# Shaping a nanobody against a bacterial DUF192 protein

Our target was a bacterial protein containing a DUF192 domain. The site spanned helix, strands and loops, offering both hydrophobic side chains and backbone groups available for hydrogen bonding.

Target sequence: MAGRRAVHERTGKVLAEKLEMPRTFIGRGIGLMFRRTLEPGRGMWIAPCNGIHMMFMSFAIDAVFLDGRERVRKVYRNLPAWWGVVWLEWGAHSVLELPSGSTAGIDLQPGDRVVIA

Starting nanobody: EVQLAESGGGLVEPGGSLRLSCAASGRITSNTAFGWGRQAPGKQRELVATISSLLPPSYVDSVKGRFTISRDNAKNTVYLQMNSLKPEDTAVYYCNAFLINGGVFTLASWGQGTQVTVSS

The two are predicted to dock like this:
């Protein structure tokens, strides 16, 4: 299956053109670990997920936590490599892990829908 | 799969101390982490402290230096020592269990909660 596109519904702005969606337990655990770079427009959609840590990551990311209806719960911009941690985001079901800066200039508010297709 | 039972709440004067206990049972592995959350009246639930084999214990800023999380692995019991209590600490405190899968945390269970009331 080709990667999925993520759009902030209220503004029409594109968060990602091609998301990877790991299908296995191990793939979800590894996520973006050990990758050298993440190209603009790419990213990863991981579910289930209530929190993340950035150990073994080589780059910072923007993390968008979504509830079970793909509505924004919380946005972490420029979560640092190695040291970044989000232990628990209440009500989250999944996370979009995007290149750092992918959410810049996008007015992502809690409750806004992200369309992923 | 993980069952959690909190105890140790009560009424205490400002400046006092309480020790909360969380008895854990069921499927507990090295990938099981624990925390304490709280929900004050009219407020959102917040994570207060965490403990795991992976990362150092962590605390929300408002309790740093006053609260200490610890774990007795032999008893599968997690503790929250709360010192120098303030009225703002009044809340229902919940024990939480998380599953660790590499870089991802998922909430596995939480207890029914124990009431802590700090009033003069």
């Amino acid at each position: 299956m080709a990667g999925r596109r993520a759009v902030h519904e209220r503004t029409g702005k594109v968060l990602a053109e091609k998301l990877e969606m790991p299908r296995t337990f191990i793939g979800r655990g590894i996520g973006l670990m050990f990758r050298r770079t993440l190209e603009p427009g790419r990213g990863m959609w991981i579910a289930p997920c209530n929190g993340i840590h950035m150990m073994f990551m080589s780059f910072a990311i923007d993390a968008v936590f979504l509830d079970g209806r793909e509505r924004v719960r919380k946005v972490y911009r420029n979560l640092p490599a190695w040291w970044g941690v989000v232990w628990l985001e209440w009500g989250a079901h999944s996370v979009l892990e995007l290149p750092s800066g992918s959410t810049a200039g996008i007015d992502l508010q809690p409750g806004d829908r992200v369309v992923i297709a | 799969e993980v069952q959690l039972a909190e105890s140790g709440g009560g009424l205490v004067e400002p400046g006092g101390s309480l020790r909360l206990s969380c008895a854990a049972s069921g499927r507990i592995t090295s990938n099981t982490a624990f925390g304490w959350g709280r929900q004050a009246p009219g407020k959102q639930r917040e994570l207060v402290a965490t403990i795991s084999s992976l990362l150092p214990p962590s605390y929300v800023d408002s309790v740093k230096g006053r609260f200490t999380i610890s774990r007795d692995n032999a008893k599968n019991t997690v503790y929250l020592q709360m010192n120098s209590l303030k009225p703002e600490d009044t809340a229902v405190y919940y024990c939480n269990a998380f599953l660790i899968n590499g870089g991802v945390f998922t909430l596995a269970s939480w207890g029914q909660g124990t009431q802590v009331t700090v009033s003069s």

Every structure and every effect on binding here was computed, so treat them as plausible estimates rather than measurements. Numbering runs sequentially along each chain, with no antibody scheme.

At the outset, the nanobody's CDR3 loop paired its backbone with target Gly29, Asn50, Gly51 and His53, while CDR2 gathered around target Trp87. Each variant was built on, and compared with, the best design so far, which we'll call the baseline.

## 1. p.Ser52Asp

When p.Ser52Asp was applied to the binder, predicted binding went down sharply. Ser52 in CDR2 had rested against target Trp87, and with aspartate there, no reliable bound arrangement emerged. A likely reason is the cost of shielding a negative charge from water beside an aromatic ring.

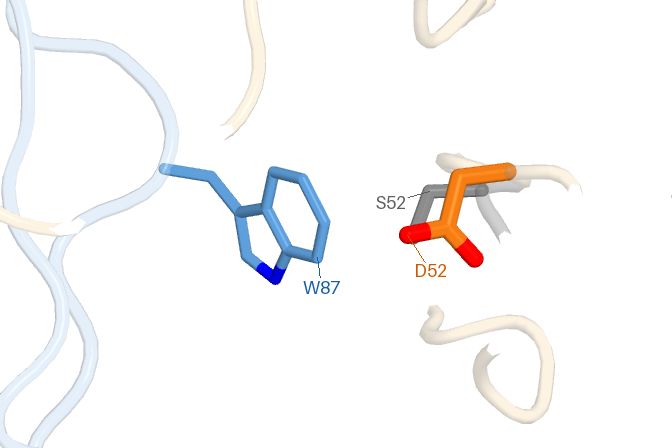
The p.Ser52Asp change is overlaid on the baseline pose, with the old side chain gray, the new one orange and target Trp87 blue. Here and below, any dashes link polar atoms that lie close in one sampled model; the description keeps to bonds found in a majority of the models.

## 2. p.Ser52Thr/p.Leu107Ile

Set against the baseline, p.Ser52Thr/p.Leu107Ile was predicted to be a much weaker binder. Ser52 had touched target Trp87, while Leu107 in CDR3 lay against target Leu88 and Trp90 and hydrogen-bonded through its backbone to Asn50. Both replacements branch close to the backbone and may have crowded it, but the complex was too uncertain to implicate either.

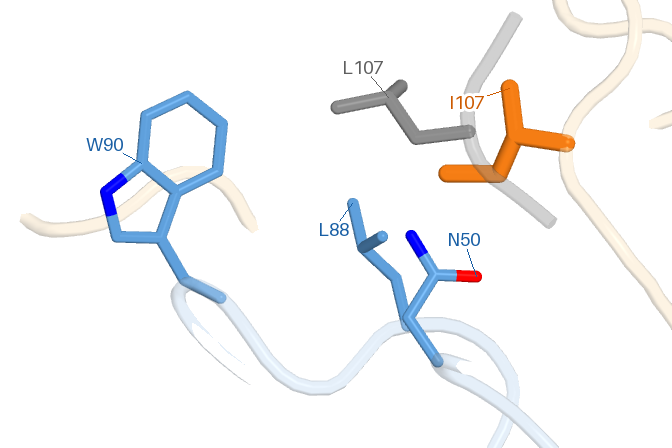
Here is p.Leu107Ile with target Asn50, Leu88 and Trp90.

## 3. p.Thr50Ser/p.Gly102Ala

With p.Thr50Ser/p.Gly102Ala applied, binding was expected to be greatly reduced. The binder's Thr50 had contacted target Trp87, and its Gly102 backbone had bonded to target His53. The variant could not be placed convincingly. Removing a methyl group may have loosened CDR2 packing, or adding one may have strained CDR3.

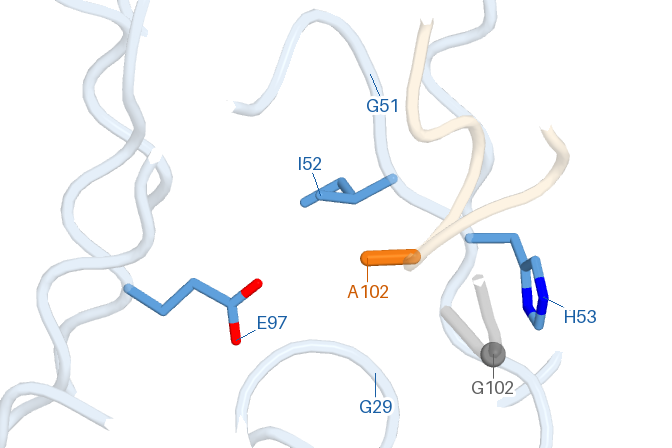
Laid onto the baseline pose, p.Gly102Ala appears with target Gly29, His53 and Glu97.

## 4. p.Val104Leu

Carrying p.Val104Leu, the binder formed a far weaker modelled interaction than the baseline. Val104 in CDR3 had nestled against target Ile46 and Cys49, whereas leucine left the binding mode unresolved. Since both are hydrophobic, the trouble was probably shape, with too little room for the longer side chain.

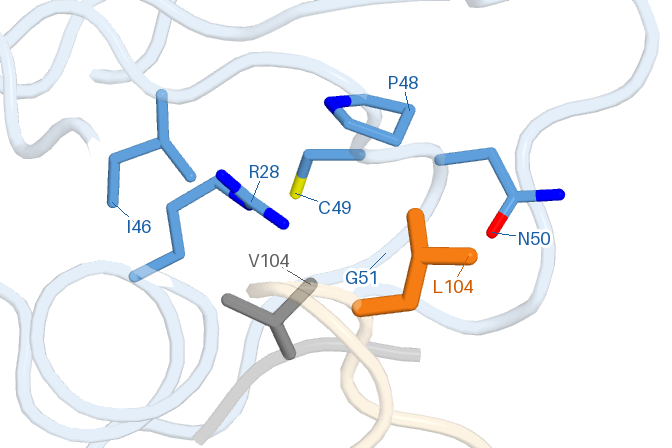
This view shows p.Val104Leu near target Ile46, Pro48 and Cys49.

## 5. p.Leu55Phe/p.Val104Thr/p.Thr106Gly

Next came p.Leu55Phe/p.Val104Thr/p.Thr106Gly, which badly hurt predicted binding. Leu55 had met target Val85 and Trp87, Val104 target Ile46 and Cys49, and Thr106 target Pro48. No dependable complex remained. Threonine may have brought a hydroxyl into a greasy spot, and glycine may have slackened the loop, but the three effects could not be separated.

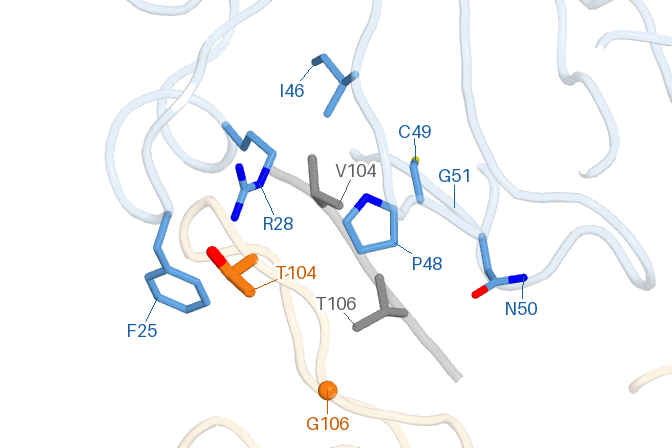
The p.Val104Thr/p.Thr106Gly changes are superimposed on the baseline pose near target Ile46, Pro48 and Cys49.

## 6. p.Leu55Phe/p.Ser58Asp

In the p.Leu55Phe/p.Ser58Asp variant, predicted recognition of the target was better. Phe55 in CDR2 kept leucine's contact with target Trp87 and traded Val85 for His53 and Met55. Asp58 retained serine's hydrogen bond to target Trp87 and also leaned against it, while the binder's Phe105 picked up target Val85.

A broad aromatic ring plausibly suited the histidine and methionine, though either change could have supplied the gain. Both entered the baseline.

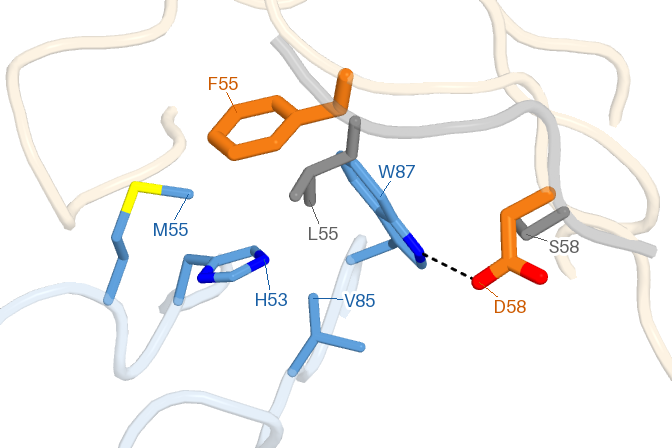
We see p.Leu55Phe/p.Ser58Asp with target His53, Met55, Val85 and Trp87.

## 7. p.Phe98Leu/p.Gly103Asp

When p.Phe98Leu/p.Gly103Asp was introduced, computed binding fell steeply. In CDR3, Phe98 had touched target Trp87, and Gly103 had paired with the backbone of target Gly29 and His53. The variant's placement was uncertain. Aspartate might have been repelled by nearby target Glu97, although losing the aromatic ring could also have mattered.

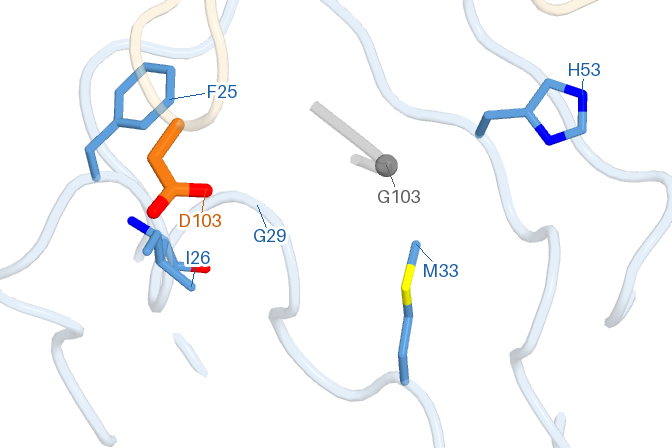
Overlaid on the baseline pose, p.Gly103Asp is drawn with target Gly29, Met33 and His53.

## 8. p.Gly103Lys

Compared with the baseline, p.Gly103Lys was a stronger predicted binder. Lysine preserved glycine's backbone pairing and extended along target Ile30, Gly31, Met33, His53 and Met57. It also added a hydrogen bond to the target's His53 backbone and a salt bridge to Glu97.

This change came alone, so it earned the credit. Its hydrocarbon stem probably suited the methionines while delivering a positive charge to the glutamate. Lys103 was carried forward.

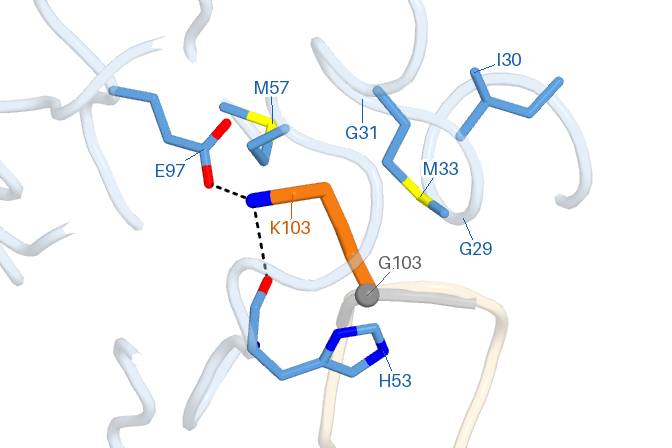
Here p.Gly103Lys is shown among target Ile30, Met33, His53, Met57 and Glu97.

## 9. p.Phe55Pro/p.Val104Leu/p.Thr106Phe

With p.Phe55Pro/p.Val104Leu/p.Thr106Phe in place, modelled binding was severely reduced. Phe55 had covered target His53, Met55 and Trp87, while Val104 and Thr106 met target Ile46, Cys49 and Pro48. No trustworthy arrangement was found. Leu104 had already been damaging alone, so this told us little about the other two changes.

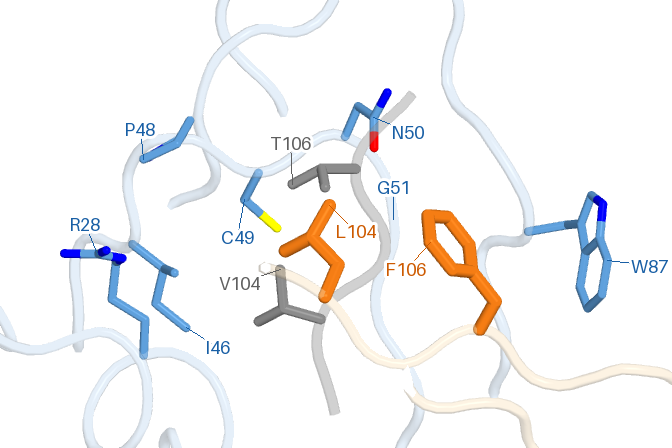
The p.Val104Leu/p.Thr106Phe changes appear beside target Ile46, Pro48 and Cys49.

## 10. p.Phe55Leu/p.Asn101Ser/p.Leu107Pro

Carrying p.Phe55Leu/p.Asn101Ser/p.Leu107Pro, the binder was predicted to interact much more weakly than the baseline. Leu55 kept target Trp87 but lost His53 and Met55. Ser101 still touched target Phe25, without asparagine's hydrogen bond to its backbone. Pro107, which has no amide hydrogen, lay against target Asn50 but lost the backbone bond to it, along with contacts to Leu88 and Trp90.

Even the unchanged Lys103 lost some contacts, suggesting that the disturbance spread along CDR3.

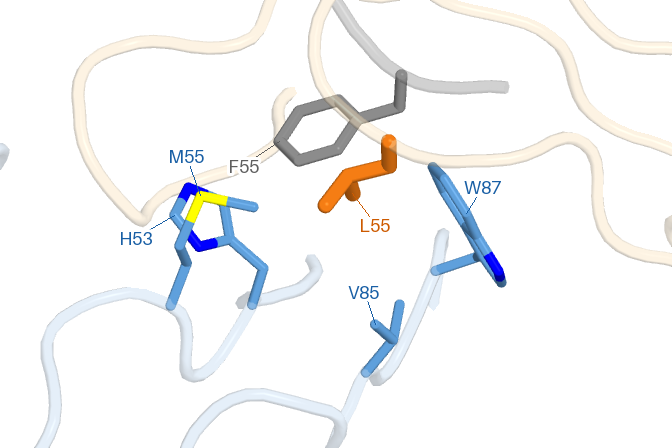
This close-up shows p.Phe55Leu with target His53, Met55, Val85 and Trp87.

## 11. p.Phe98Val/p.Lys103Thr/p.Phe105Ala

Binding was computed for p.Phe98Val/p.Lys103Thr/p.Phe105Ala, which hurt it greatly. Phe98 had contacted target Trp87 and Leu88, Lys103 had reached target Glu97, and Phe105 had sat between target segments Gly51–His53 and Val85–Trp87. The new complex was poorly defined. Shortening all three side chains presumably removed too much packing, as well as the salt bridge.

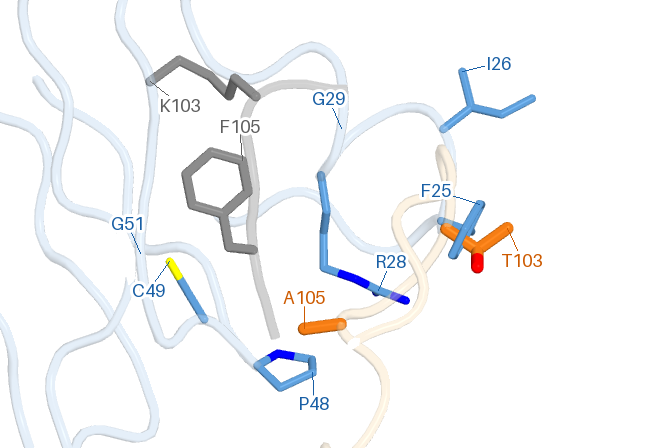
The p.Lys103Thr/p.Phe105Ala changes are laid onto the baseline pose with target Phe25, Gly29, Cys49 and Gly51.

## 12. p.Ser52Gln/p.Phe98Tyr/p.Ala108Leu

In the p.Ser52Gln/p.Phe98Tyr/p.Ala108Leu variant, modelled recognition improved. Ser52 had by now no consistent target contact, and the longer, uncharged glutamine reached target Trp87. Tyr98 kept target Leu88 but left Trp87, and binder position 108 had no regular partner before or after.

Elsewhere, Leu99 gained target Phe25, Leu107 lost target Leu88, and Lys103 lost target Gly31 and its extra bond to His53. These mixed shifts did not clearly explain the gain. All three changes joined the baseline.

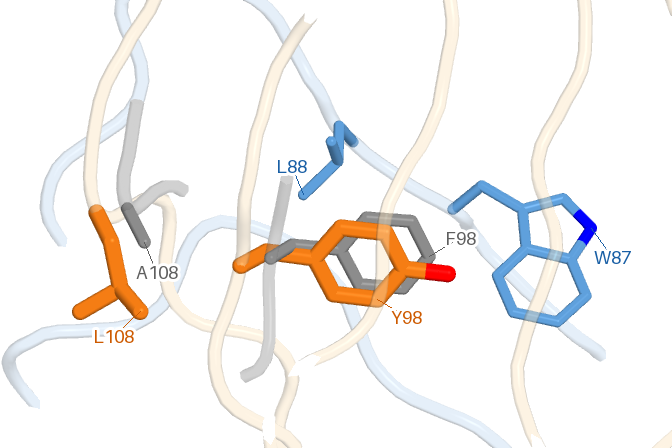
We see p.Phe98Tyr/p.Ala108Leu with target Trp87 and Leu88.

## 13. p.Ala33Gly/p.Phe105Met

When p.Ala33Gly/p.Phe105Met was applied, predicted binding stayed roughly flat. Binder position 33, in CDR1, made no lasting contact either way. Met105 kept the backbone bonds to target Asn50 and Gly51 and the packing against Gly51, Ile52 and Trp87, but lost His53, Val85 and Val86. Lys103 also stopped packing against target His53. Flexible, hydrophobic methionine apparently filled enough of the ring's space. The baseline stood.

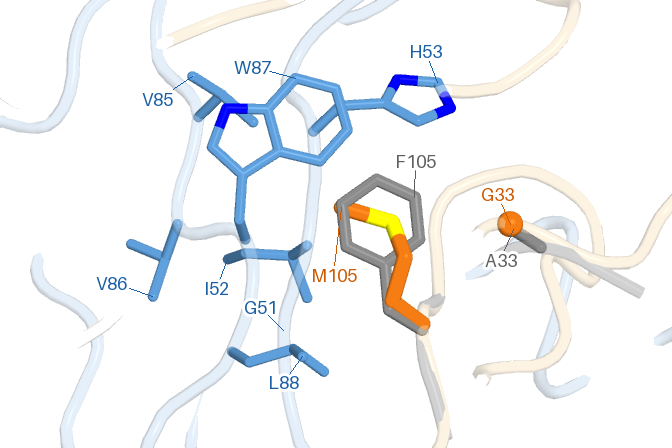
Here are p.Ala33Gly/p.Phe105Met and target Ile52, His53, Val86 and Trp87.

## 14. p.Phe55Val

Set against the baseline, p.Phe55Val was a far weaker predicted binder. Valine still touched target Trp87 but no longer reached His53 or Met55. This single change showed the value of Phe55: being hydrophobic seemed insufficient without the breadth to span those residues.

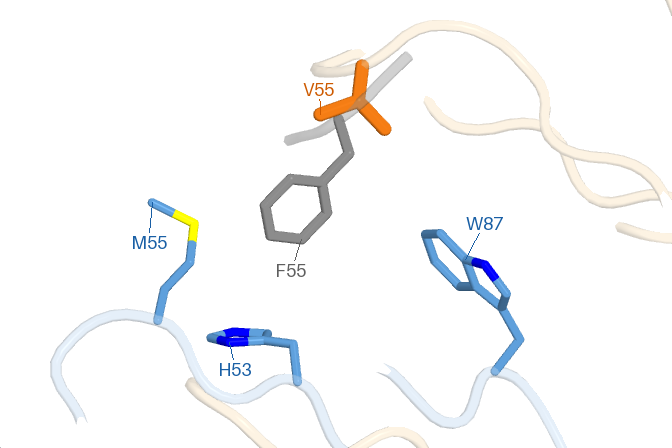
The p.Phe55Val change is shown with target His53, Met55 and Trp87.

## 15. p.Phe105Met/p.Thr106Leu

With p.Phe105Met/p.Thr106Leu applied, binding was expected to be about maintained. Met105 again preserved the backbone pairing and lost target Val85 and Val86, this time keeping His53. Leu106 touched target Pro48 as threonine had, while Lys103 regained target Gly31 and Leu107 regained target Leu88. Threonine's hydroxyl therefore seemed dispensable here, but neither change was kept.

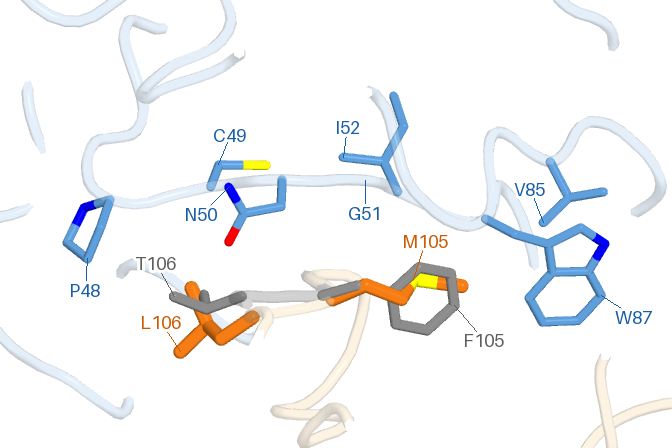
This view places p.Phe105Met/p.Thr106Leu beside target Pro48, Gly51, Ile52 and Trp87.

## 16. p.Tyr98Phe/p.Asn101Ser

Carrying p.Tyr98Phe/p.Asn101Ser, the binder formed a weaker predicted interaction than the baseline. Phe98 touched target Trp87 as well as Leu88, but Ser101 again lacked the hydrogen bond to target Phe25. Leu99 also lost target Phe25, and Val104 lost target Ile46. Serine may have been too short to anchor the loop, though the reversal at position 98 could have contributed.

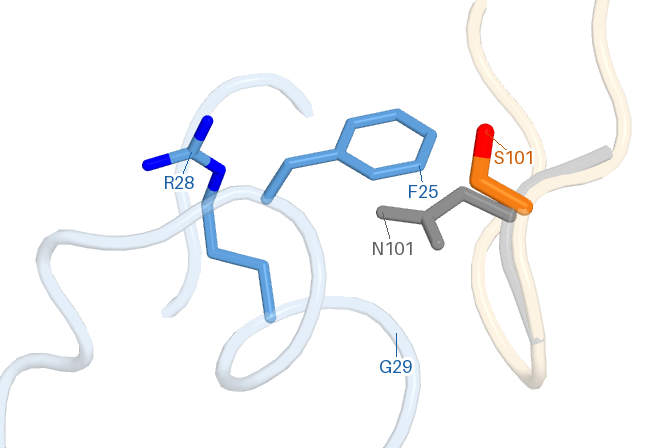
Here p.Asn101Ser appears with target Phe25, Arg28 and Gly29.

## 17. p.Leu99Met

Binding was modelled for p.Leu99Met, which neither helped nor hurt appreciably. Both side chains rested on target Phe25, suggesting that either medium-sized hydrophobic residue could serve against that ring. The baseline kept leucine.

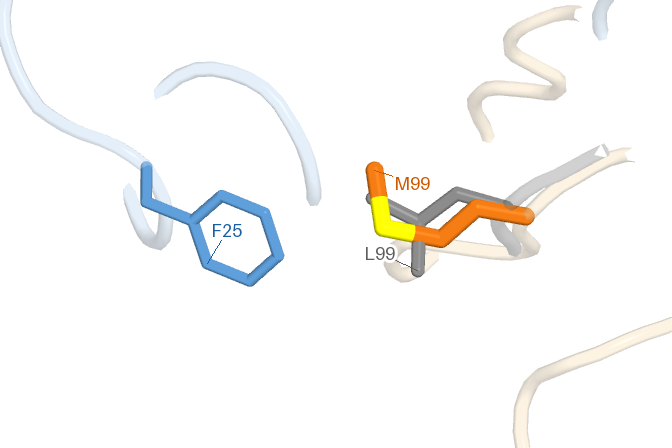
The p.Leu99Met change is drawn beside target Phe25.

## 18. p.Thr50Asp/p.Phe105Tyr/p.Leu107Ile

In the p.Thr50Asp/p.Phe105Tyr/p.Leu107Ile variant, predicted recognition was much poorer. Asp50 only grazed target Trp87, where threonine had packed. Tyr105 held its backbone bonds but lost target Ile52, Val85 and Val86, while Ile107 kept target Asn50 and added Leu88.

CDR2 loosened too: Gln52 left target Trp87, Asp58 lost its hydrogen bond to that residue, and Phe55 left target Met55. The new charge or hydroxyl may have been unwelcome on this hydrophobic surface, but neither was tested alone.

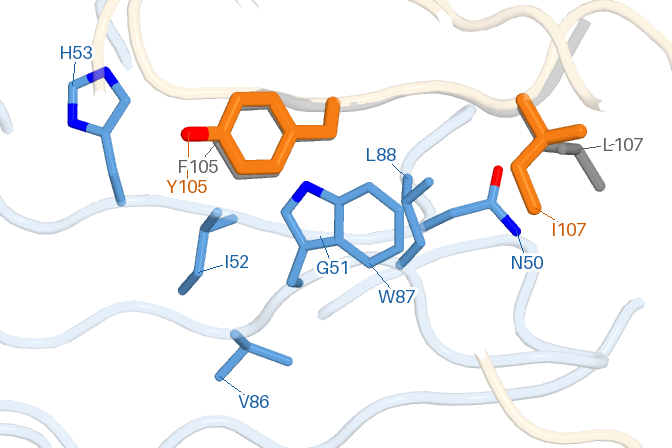
We see p.Phe105Tyr/p.Leu107Ile with target Asn50, Ile52, Val86, Trp87 and Leu88.

## What this target wanted

The best design was variant 12, carrying p.Ser52Gln/p.Leu55Phe/p.Ser58Asp/p.Phe98Tyr/p.Gly103Lys/p.Ala108Leu. It was predicted to bind far better than the starting nanobody.

Final sequence: EVQLAESGGGLVEPGGSLRLSCAASGRITSNTAFGWGRQAPGKQRELVATIQSLFPPDYVDSVKGRFTISRDNAKNTVYLQMNSLKPEDTAVYYCNAYLINGKVFTLLSWGQGTQVTVSS

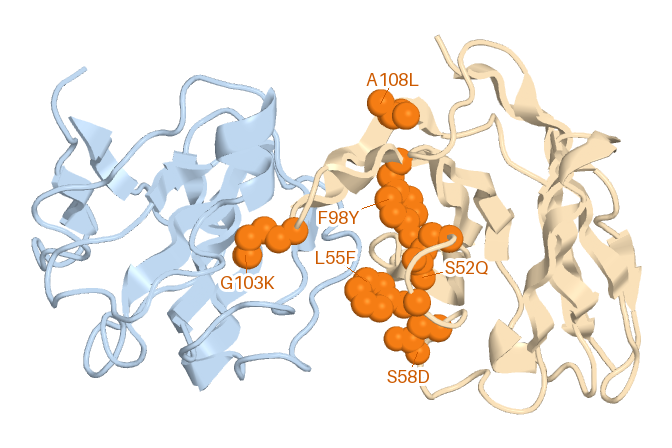
The whole final complex shows the target in pale blue, the binder in pale orange and the side chains differing from the start as orange spheres.

The predictions favored a CDR3 whose backbone bonded to target Gly29, Asn50, Gly51 and His53. Along that loop, they favored a long, positive lysine at 103 reaching target Glu97, a compact valine at 104, and a sizeable hydrophobic residue at 105, either phenylalanine or methionine. Asn101 probably helped by bonding to the backbone of target Phe25. Binder positions 99 and 106 allowed some latitude.

In CDR2, the predictions favored phenylalanine at 55, spanning target His53, Met55 and Trp87. The binder's Thr50, Gln52 and Asp58 surrounded that tryptophan, though their individual contributions remained unresolved, as did those of Tyr98 and Leu108.

The clearest things to avoid in the binder were aspartate at 52, valine at 55 and leucine at 104. Less certainly, because they came with other changes, the predictions disfavored negative charge at 50 or 103, alanine or tyrosine at 105, and proline at 107, where the backbone had supplied a hydrogen bond.